Student: Which surface of the target does the binder cover?

Tutor: Mostly a set of beta strands, along with neighbouring loop residues.

Student: The target is a lipocalin-like domain-containing protein from Chitinophagaceae: MNKIVGFLLLCCTFFACSKADMGGNMPHFSEGTYSGTFQRQNLTSSAGSAITLNFSAGNWHGSSTINKYPALCEGTYMMTSSTISFVNTCTWAPDFDWSLILEGTYEMTSYGDTIVLSKQQNMNTIDIYKLKRM

The starting binder is a nanobody: EVQLVESGGGLVQPGGSLRLSCAASGSLFNFVNMAWYRQAPGKGRELVAGIRKNGILDYADSVKGRFTISRDNAKNTLYLQMNSLRPEDTAVYYCAFSRINLERATLDVYWGQGTLVTVSS

Tutor: Numbering is sequential along each chain, with no antibody scheme. Every structure and effect on binding here comes from computation, not experiment.

Student: Say we engineer R52Y into CDR2 of the starting binder, which has no reliable pose to show Arg52's contacts. Gain, loss, or no real change?

Tutor: A large predicted gain, making this the current lead. Tyr52 packs against the target's Gln120, Asn122 and Met123 and hydrogen-bonds to the Met123 backbone. A rigid ring with a polar tip probably suits this uncharged patch better than flexible, charged arginine.

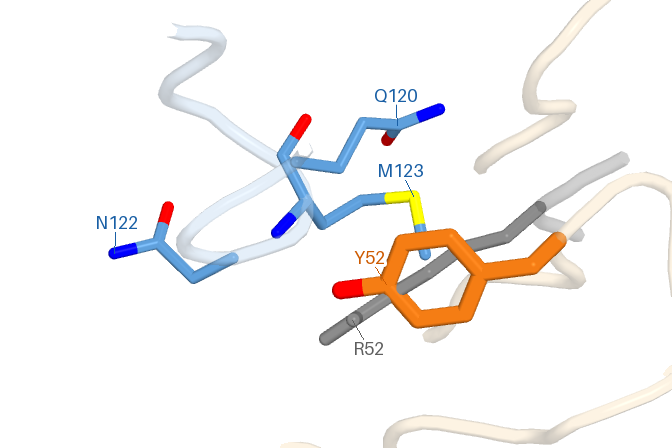
R52Y beside Gln120, Asn122 and Met123, with the old side chain gray, the new one orange and target residues blue. These views use one predicted model apiece and draw its polar contacts as dashes; the text follows the consensus of the predictions, so the two can differ.

Student: In CDR1, Asn33 hydrogen-bonds to the target's Gln120 and Met123 backbone, and packs against Met123. Does N33V impair binding?

Tutor: Yes, predicted binding is severely impaired, and no dependable pose remains. Valine's side chain cannot form hydrogen bonds, which likely explains it.

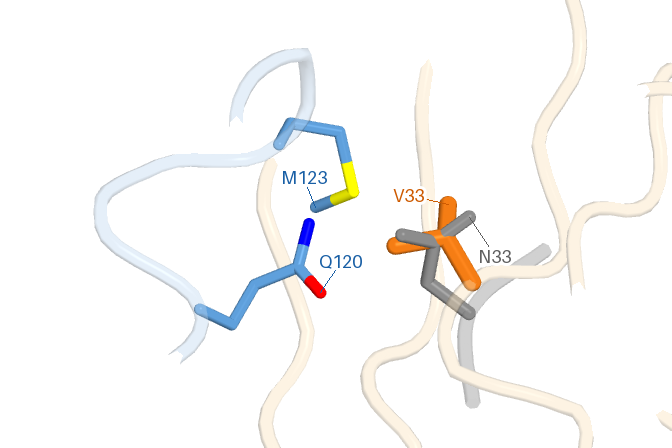
N33V with the target's Gln120 and Met123.

Student: Ile100 in CDR3 rests against the target's Ile126. How would you characterise I100D?

Tutor: Strongly unfavourable in the model, which no longer places the binder reliably. Burying a charge against a hydrophobic side chain is probably costly.

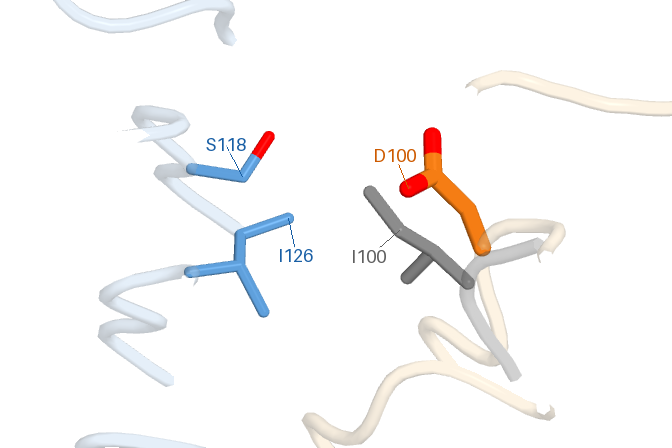
I100D, overlaid on the lead's pose, with the target's Ser118 and Ile126.

Student: Evaluate N33L with Y52R. Both binder residues currently contact the target's Gln120 and Met123.

Tutor: Predicted affinity falls sharply, with no settled pose. Arg52 was already in the poorly placed starting design, so we cannot single out leucine.

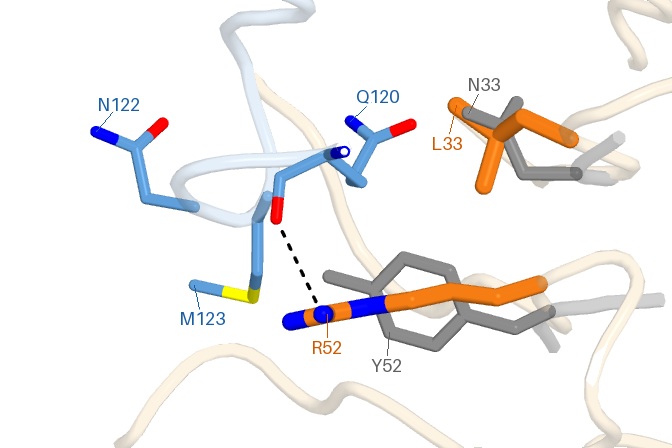
N33L and Y52R with the target's Gln120, Asn122 and Met123.

Student: Arg104 in CDR3 only grazes the target's Lys130. Would you expect R104L to help?

Tutor: No, modelled engagement seems unaffected, and the current lead stays. Leucine also just brushes Lys130, suggesting that this position contributes little.

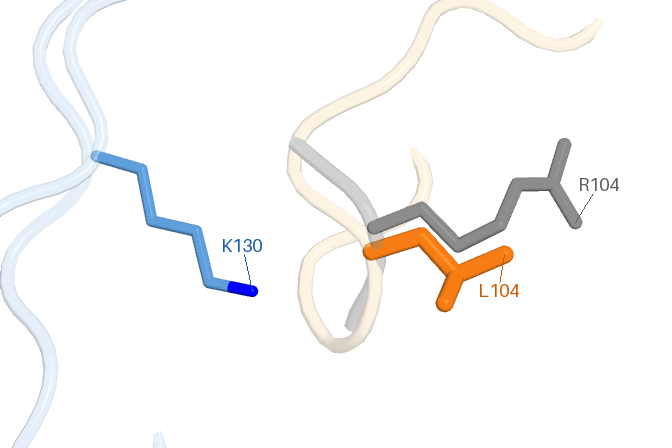
R104L with the target's Lys130.

Student: Say we combine N33M and Y52R, again replacing the binder's partners for Gln120 and Met123. What happens?

Tutor: A large predicted loss, without a trustworthy pose. Methionine lacks asparagine's hydrogen-bonding amide and does not rescue the Arg52 binder, but its own effect is not isolated.

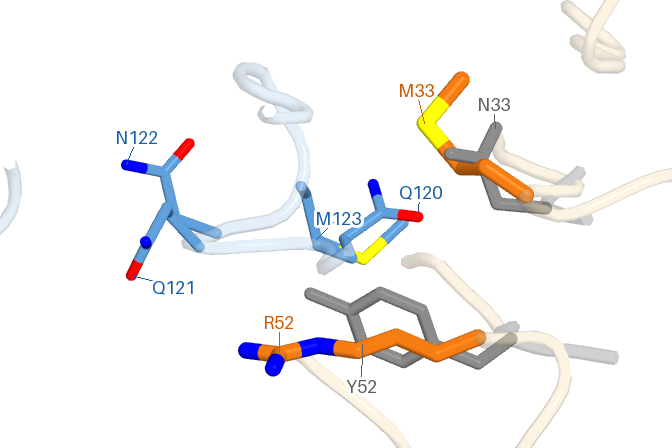
N33M and Y52R with the target's Gln120 through Met123.

Student: Ala105 in CDR3 sits against the target's Lys130. Does A105S impair binding?

Tutor: Yes, heavily, according to the prediction, and the pose becomes uncertain. Perhaps there is little room for a hydroxyl, though the contacts don't explain so large an effect.

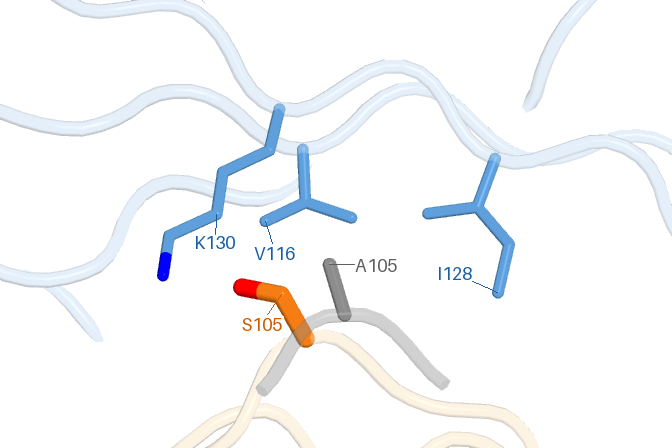
A105S with the target's Val116, Ile128 and Lys130.

Student: Tyr52 both packs against the target and hydrogen-bonds to its Met123 backbone. Characterise Y52F.

Tutor: Unfavourable: predicted binding suffers. Phenylalanine keeps all three packing partners but loses the hydrogen bond. The binder's Val32 also lets go of Gln120, and its Leu102 of Val116, so the hydroxyl may steady the wider interface.

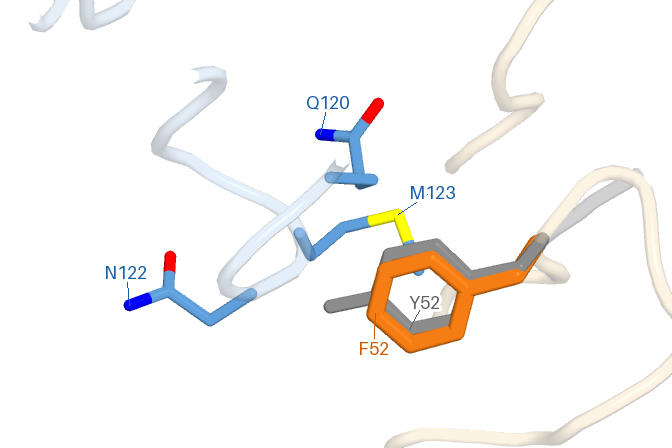
Y52F with the target's Gln120, Asn122 and Met123, the old binder overlaid on the new pose.

Student: Gly50 in CDR2 makes only slight contact with the target's Met123. What does G50P do to affinity?

Tutor: Computed affinity drops steeply, and no clear pose emerges. Proline restricts the backbone and removes its amide hydrogen, possibly distorting the strand leading to Tyr52.

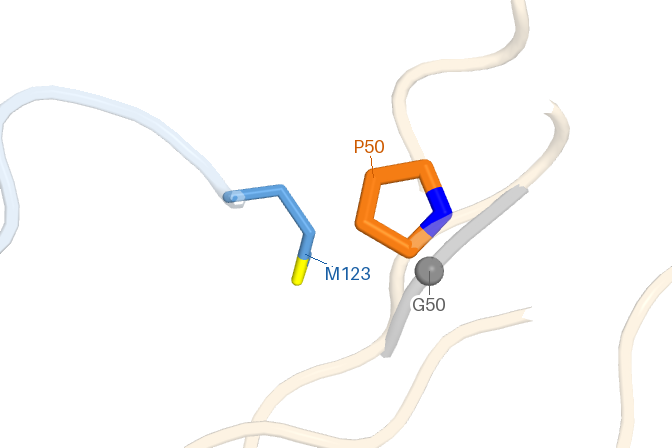
G50P, overlaid on the lead's pose, with the target's Met123.

Student: Its neighbour Ile51 also just skims Met123. Should I51K help?

Tutor: No, it should greatly hinder engagement, with no reliable pose predicted. This position usually faces a nanobody's core, so a charge might disturb the binder's own fold.

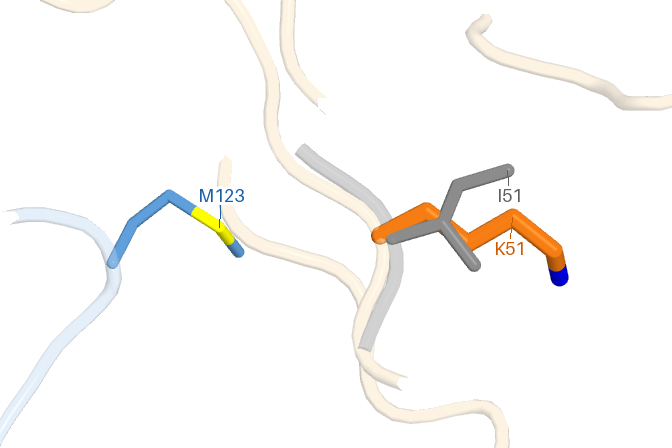
I51K, overlaid on the lead's pose, with the target's Met123.

Student: Val32 in CDR1 packs against the target's Gln120 and hydrogen-bonds to it through the backbone. Say we engineer V32I: gain, loss, or no real change?

Tutor: A predicted gain, and this becomes the current lead. Ile32 keeps both interactions. No new partner explains the improvement, though the extra carbon may fill the space better.

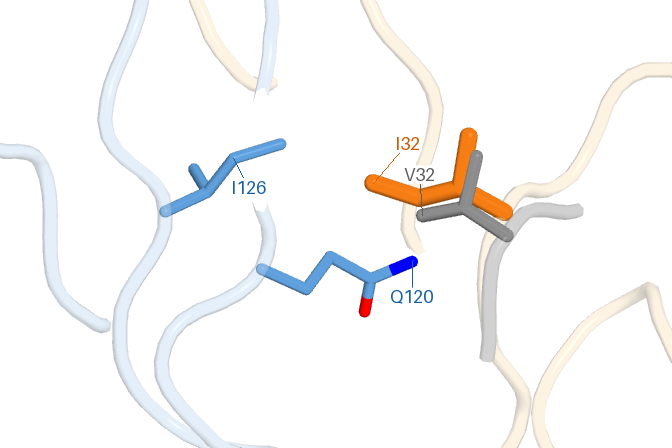
V32I with the target's Gln120 and Ile126.

Student: With Ile32 now holding Gln120, does I32G impair binding?

Tutor: Yes, modelled binding is impaired. Gly32 makes no lasting target contact, and in CDR3, Leu102 leaves the target's Val116 while Glu103 leaves Tyr111. A branched side chain probably holds the backbone where it can hydrogen-bond.

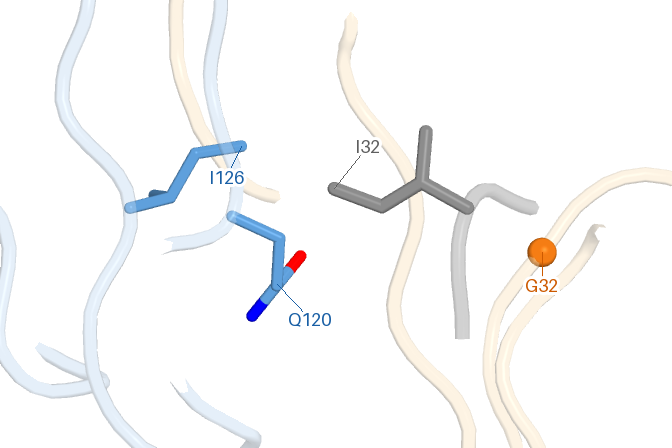
I32G with the target's Gln120 and Ile126.

Student: Back to the binder's Ile100, lying against Ile126. How would you characterise I100V?

Tutor: Unfavourable, as computed. Valine scarcely reaches the target's Ser118 and Ile126, while Ile32's hydrogen bond to Gln120 and Leu102's packing on Val116 disappear. Length seems to matter here, as well as hydrophobicity.

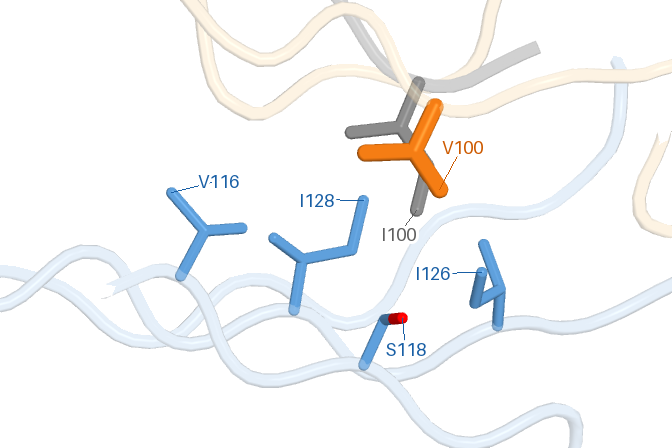
I100V with the target's Val116, Ser118, Ile126 and Ile128.

Student: Leu107 in CDR3 packs against the target's Ile126, and its backbone hydrogen-bonds to Gln41. Evaluate L107A.

Tutor: Predicted affinity increases, so this step gives the current lead. Alanine retains both contacts. The binder's Ala105 gains a backbone hydrogen bond to Gln39, although Ile100 stops packing on Ile126. Less bulk may let the loop settle closer to the strands.

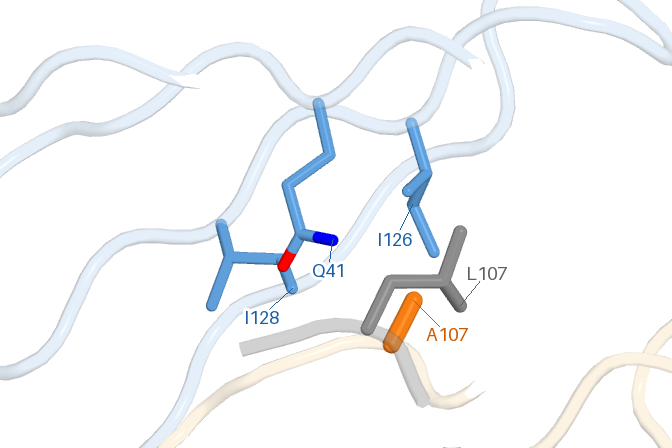
L107A with the target's Gln41, Ile126 and Ile128.

Student: Ala107 now holds Gln41 and Ile126. Would you expect A107Y to help?

Tutor: No, it is expected to hinder engagement badly. Tyrosine keeps those contacts and adds packing on Gln41, and Ile100 returns to Ile126. But Ile32 loses the target's Gln120, and Ala105 its bond to Gln39. The ring probably props the binder away from those partners.

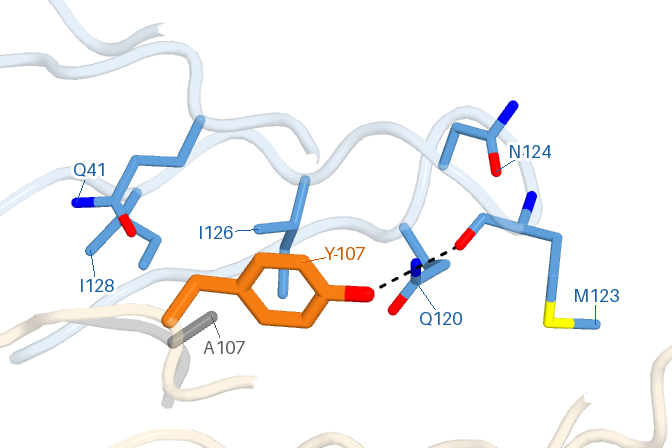
A107Y with target residues including Gln41, Gln120 and Ile126.

Student: Say we engineer Y52L, replacing the tyrosine that touches the target's Gln120, Asn122 and Met123. Gain or loss, if either?

Tutor: A large modelled loss. Leucine packs on Gln120 and Met123 but gives up Asn122 and the hydrogen bond. The binder's Asp58 picks up Met123, while Ala35 loses it and Ile32 loses Gln120. Both ring and hydroxyl appear to count.

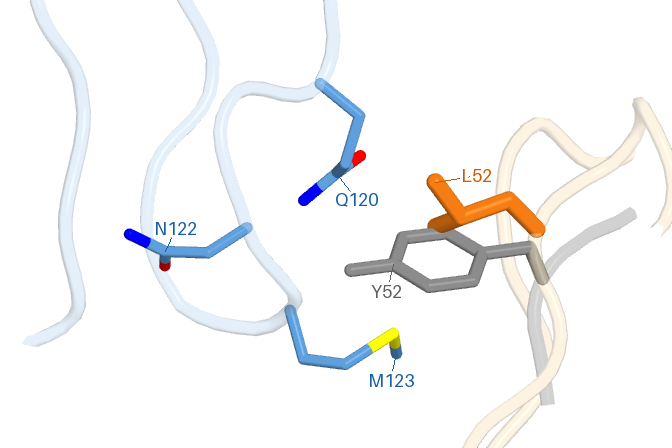
Y52L with the target's Gln120, Asn122 and Met123.

Student: Phe29 in CDR1 has no steady target contact. Ala105 packs against the target's Val116 and Lys130, with a backbone bond to Gln39. Does F29S with A105G impair binding?

Tutor: No, predicted binding improves, and the pair joins the current lead. Ser29 makes no steady contact either, and Gly105 only brushes Gln39, Ile128 and Lys130. However, the binder's Ile100 now packs on Ile128, and Leu102 gains a backbone hydrogen bond to Tyr111. Glycine may let CDR3 reseat, but neither substitution can be credited alone.

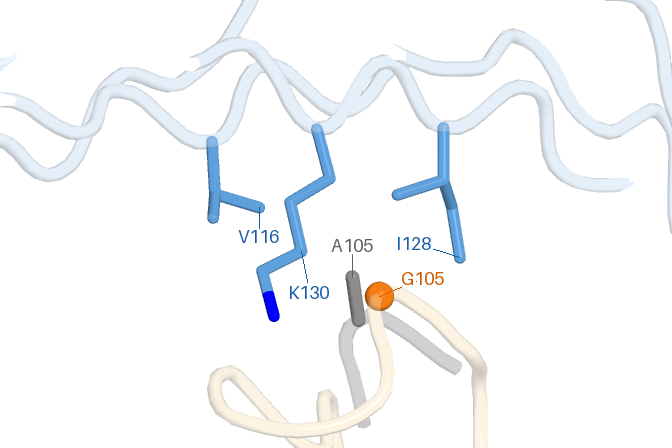
A105G with the target's Val116, Ile128 and Lys130.

Student: Asp58 in CDR2 lightly touches the target's Met123, as Gly105 does Gln39, Ile128 and Lys130. Characterise D58F with G105N.

Tutor: Very unfavourable in the prediction, leaving no credible pose. Crowding at 105 would fit the serine result, but Phe58 could also be responsible.

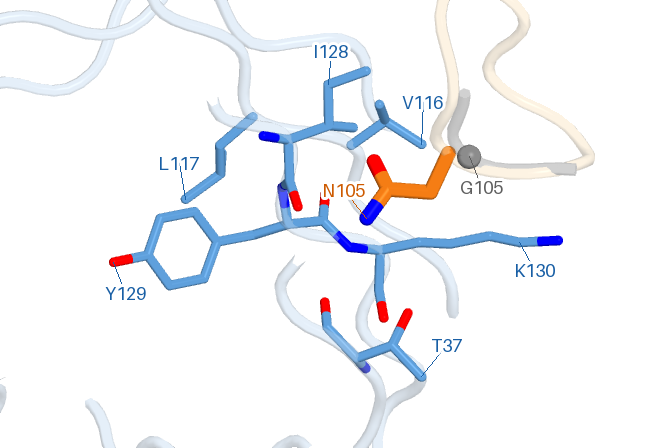
G105N, overlaid on the lead's pose, with target residues including Val116, Ile128 and Lys130.

Student: Which design is best overall?

Tutor: The one carrying F29S, V32I, R52Y, A105G and L107A. It has a confidently modelled interface and is predicted to bind far better than the start: EVQLVESGGGLVQPGGSLRLSCAASGSLSNFINMAWYRQAPGKGRELVAGIYKNGILDYADSVKGRFTISRDNAKNTLYLQMNSLRPEDTAVYYCAFSRINLERGTADVYWGQGTLVTVSS

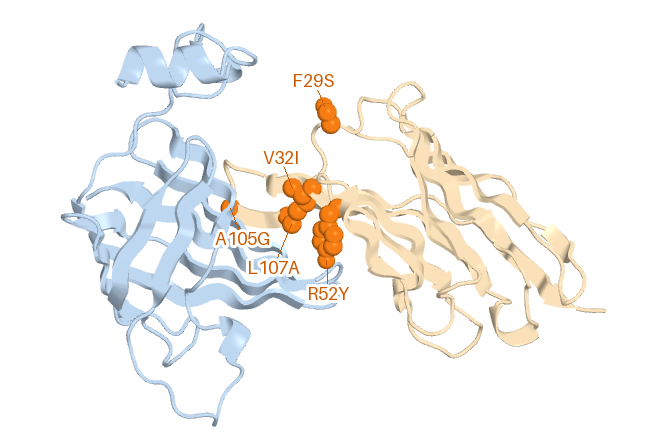
The final complex, with the target pale blue, the binder pale orange and side chains that differ from the start as orange spheres.

Student: So what does this target want from a binder?

Tutor: Around the target's Gln120 and Met123, the predictions favour packing combined with hydrogen bonds: tyrosine at binder position 52, asparagine at 33 and isoleucine at 32. Along the strands they favour isoleucine at 100, against Ile128, and alanine at 107, against Ile126. Position 105 seems best kept tiny, though glycine appears only alongside Ser29.

The binder's Leu102 packs on Thr109, Tyr111 and Val116, and the backbones of 102, 103 and 107 hydrogen-bond to Tyr111, Lys130 and Gln41 respectively. Its Ala35 and Leu47 cover Met123, Tyr37 and Trp111 cover Leu43, and Tyr37 hydrogen-bonds to Asn124. Of these, only 107 is varied here.

The predictions argue against removing the hydrogen-bonding groups at 33 and 52, shrinking 32 or 100, charge at 51 or 100, proline at 50, serine at 105 and bulk at 107.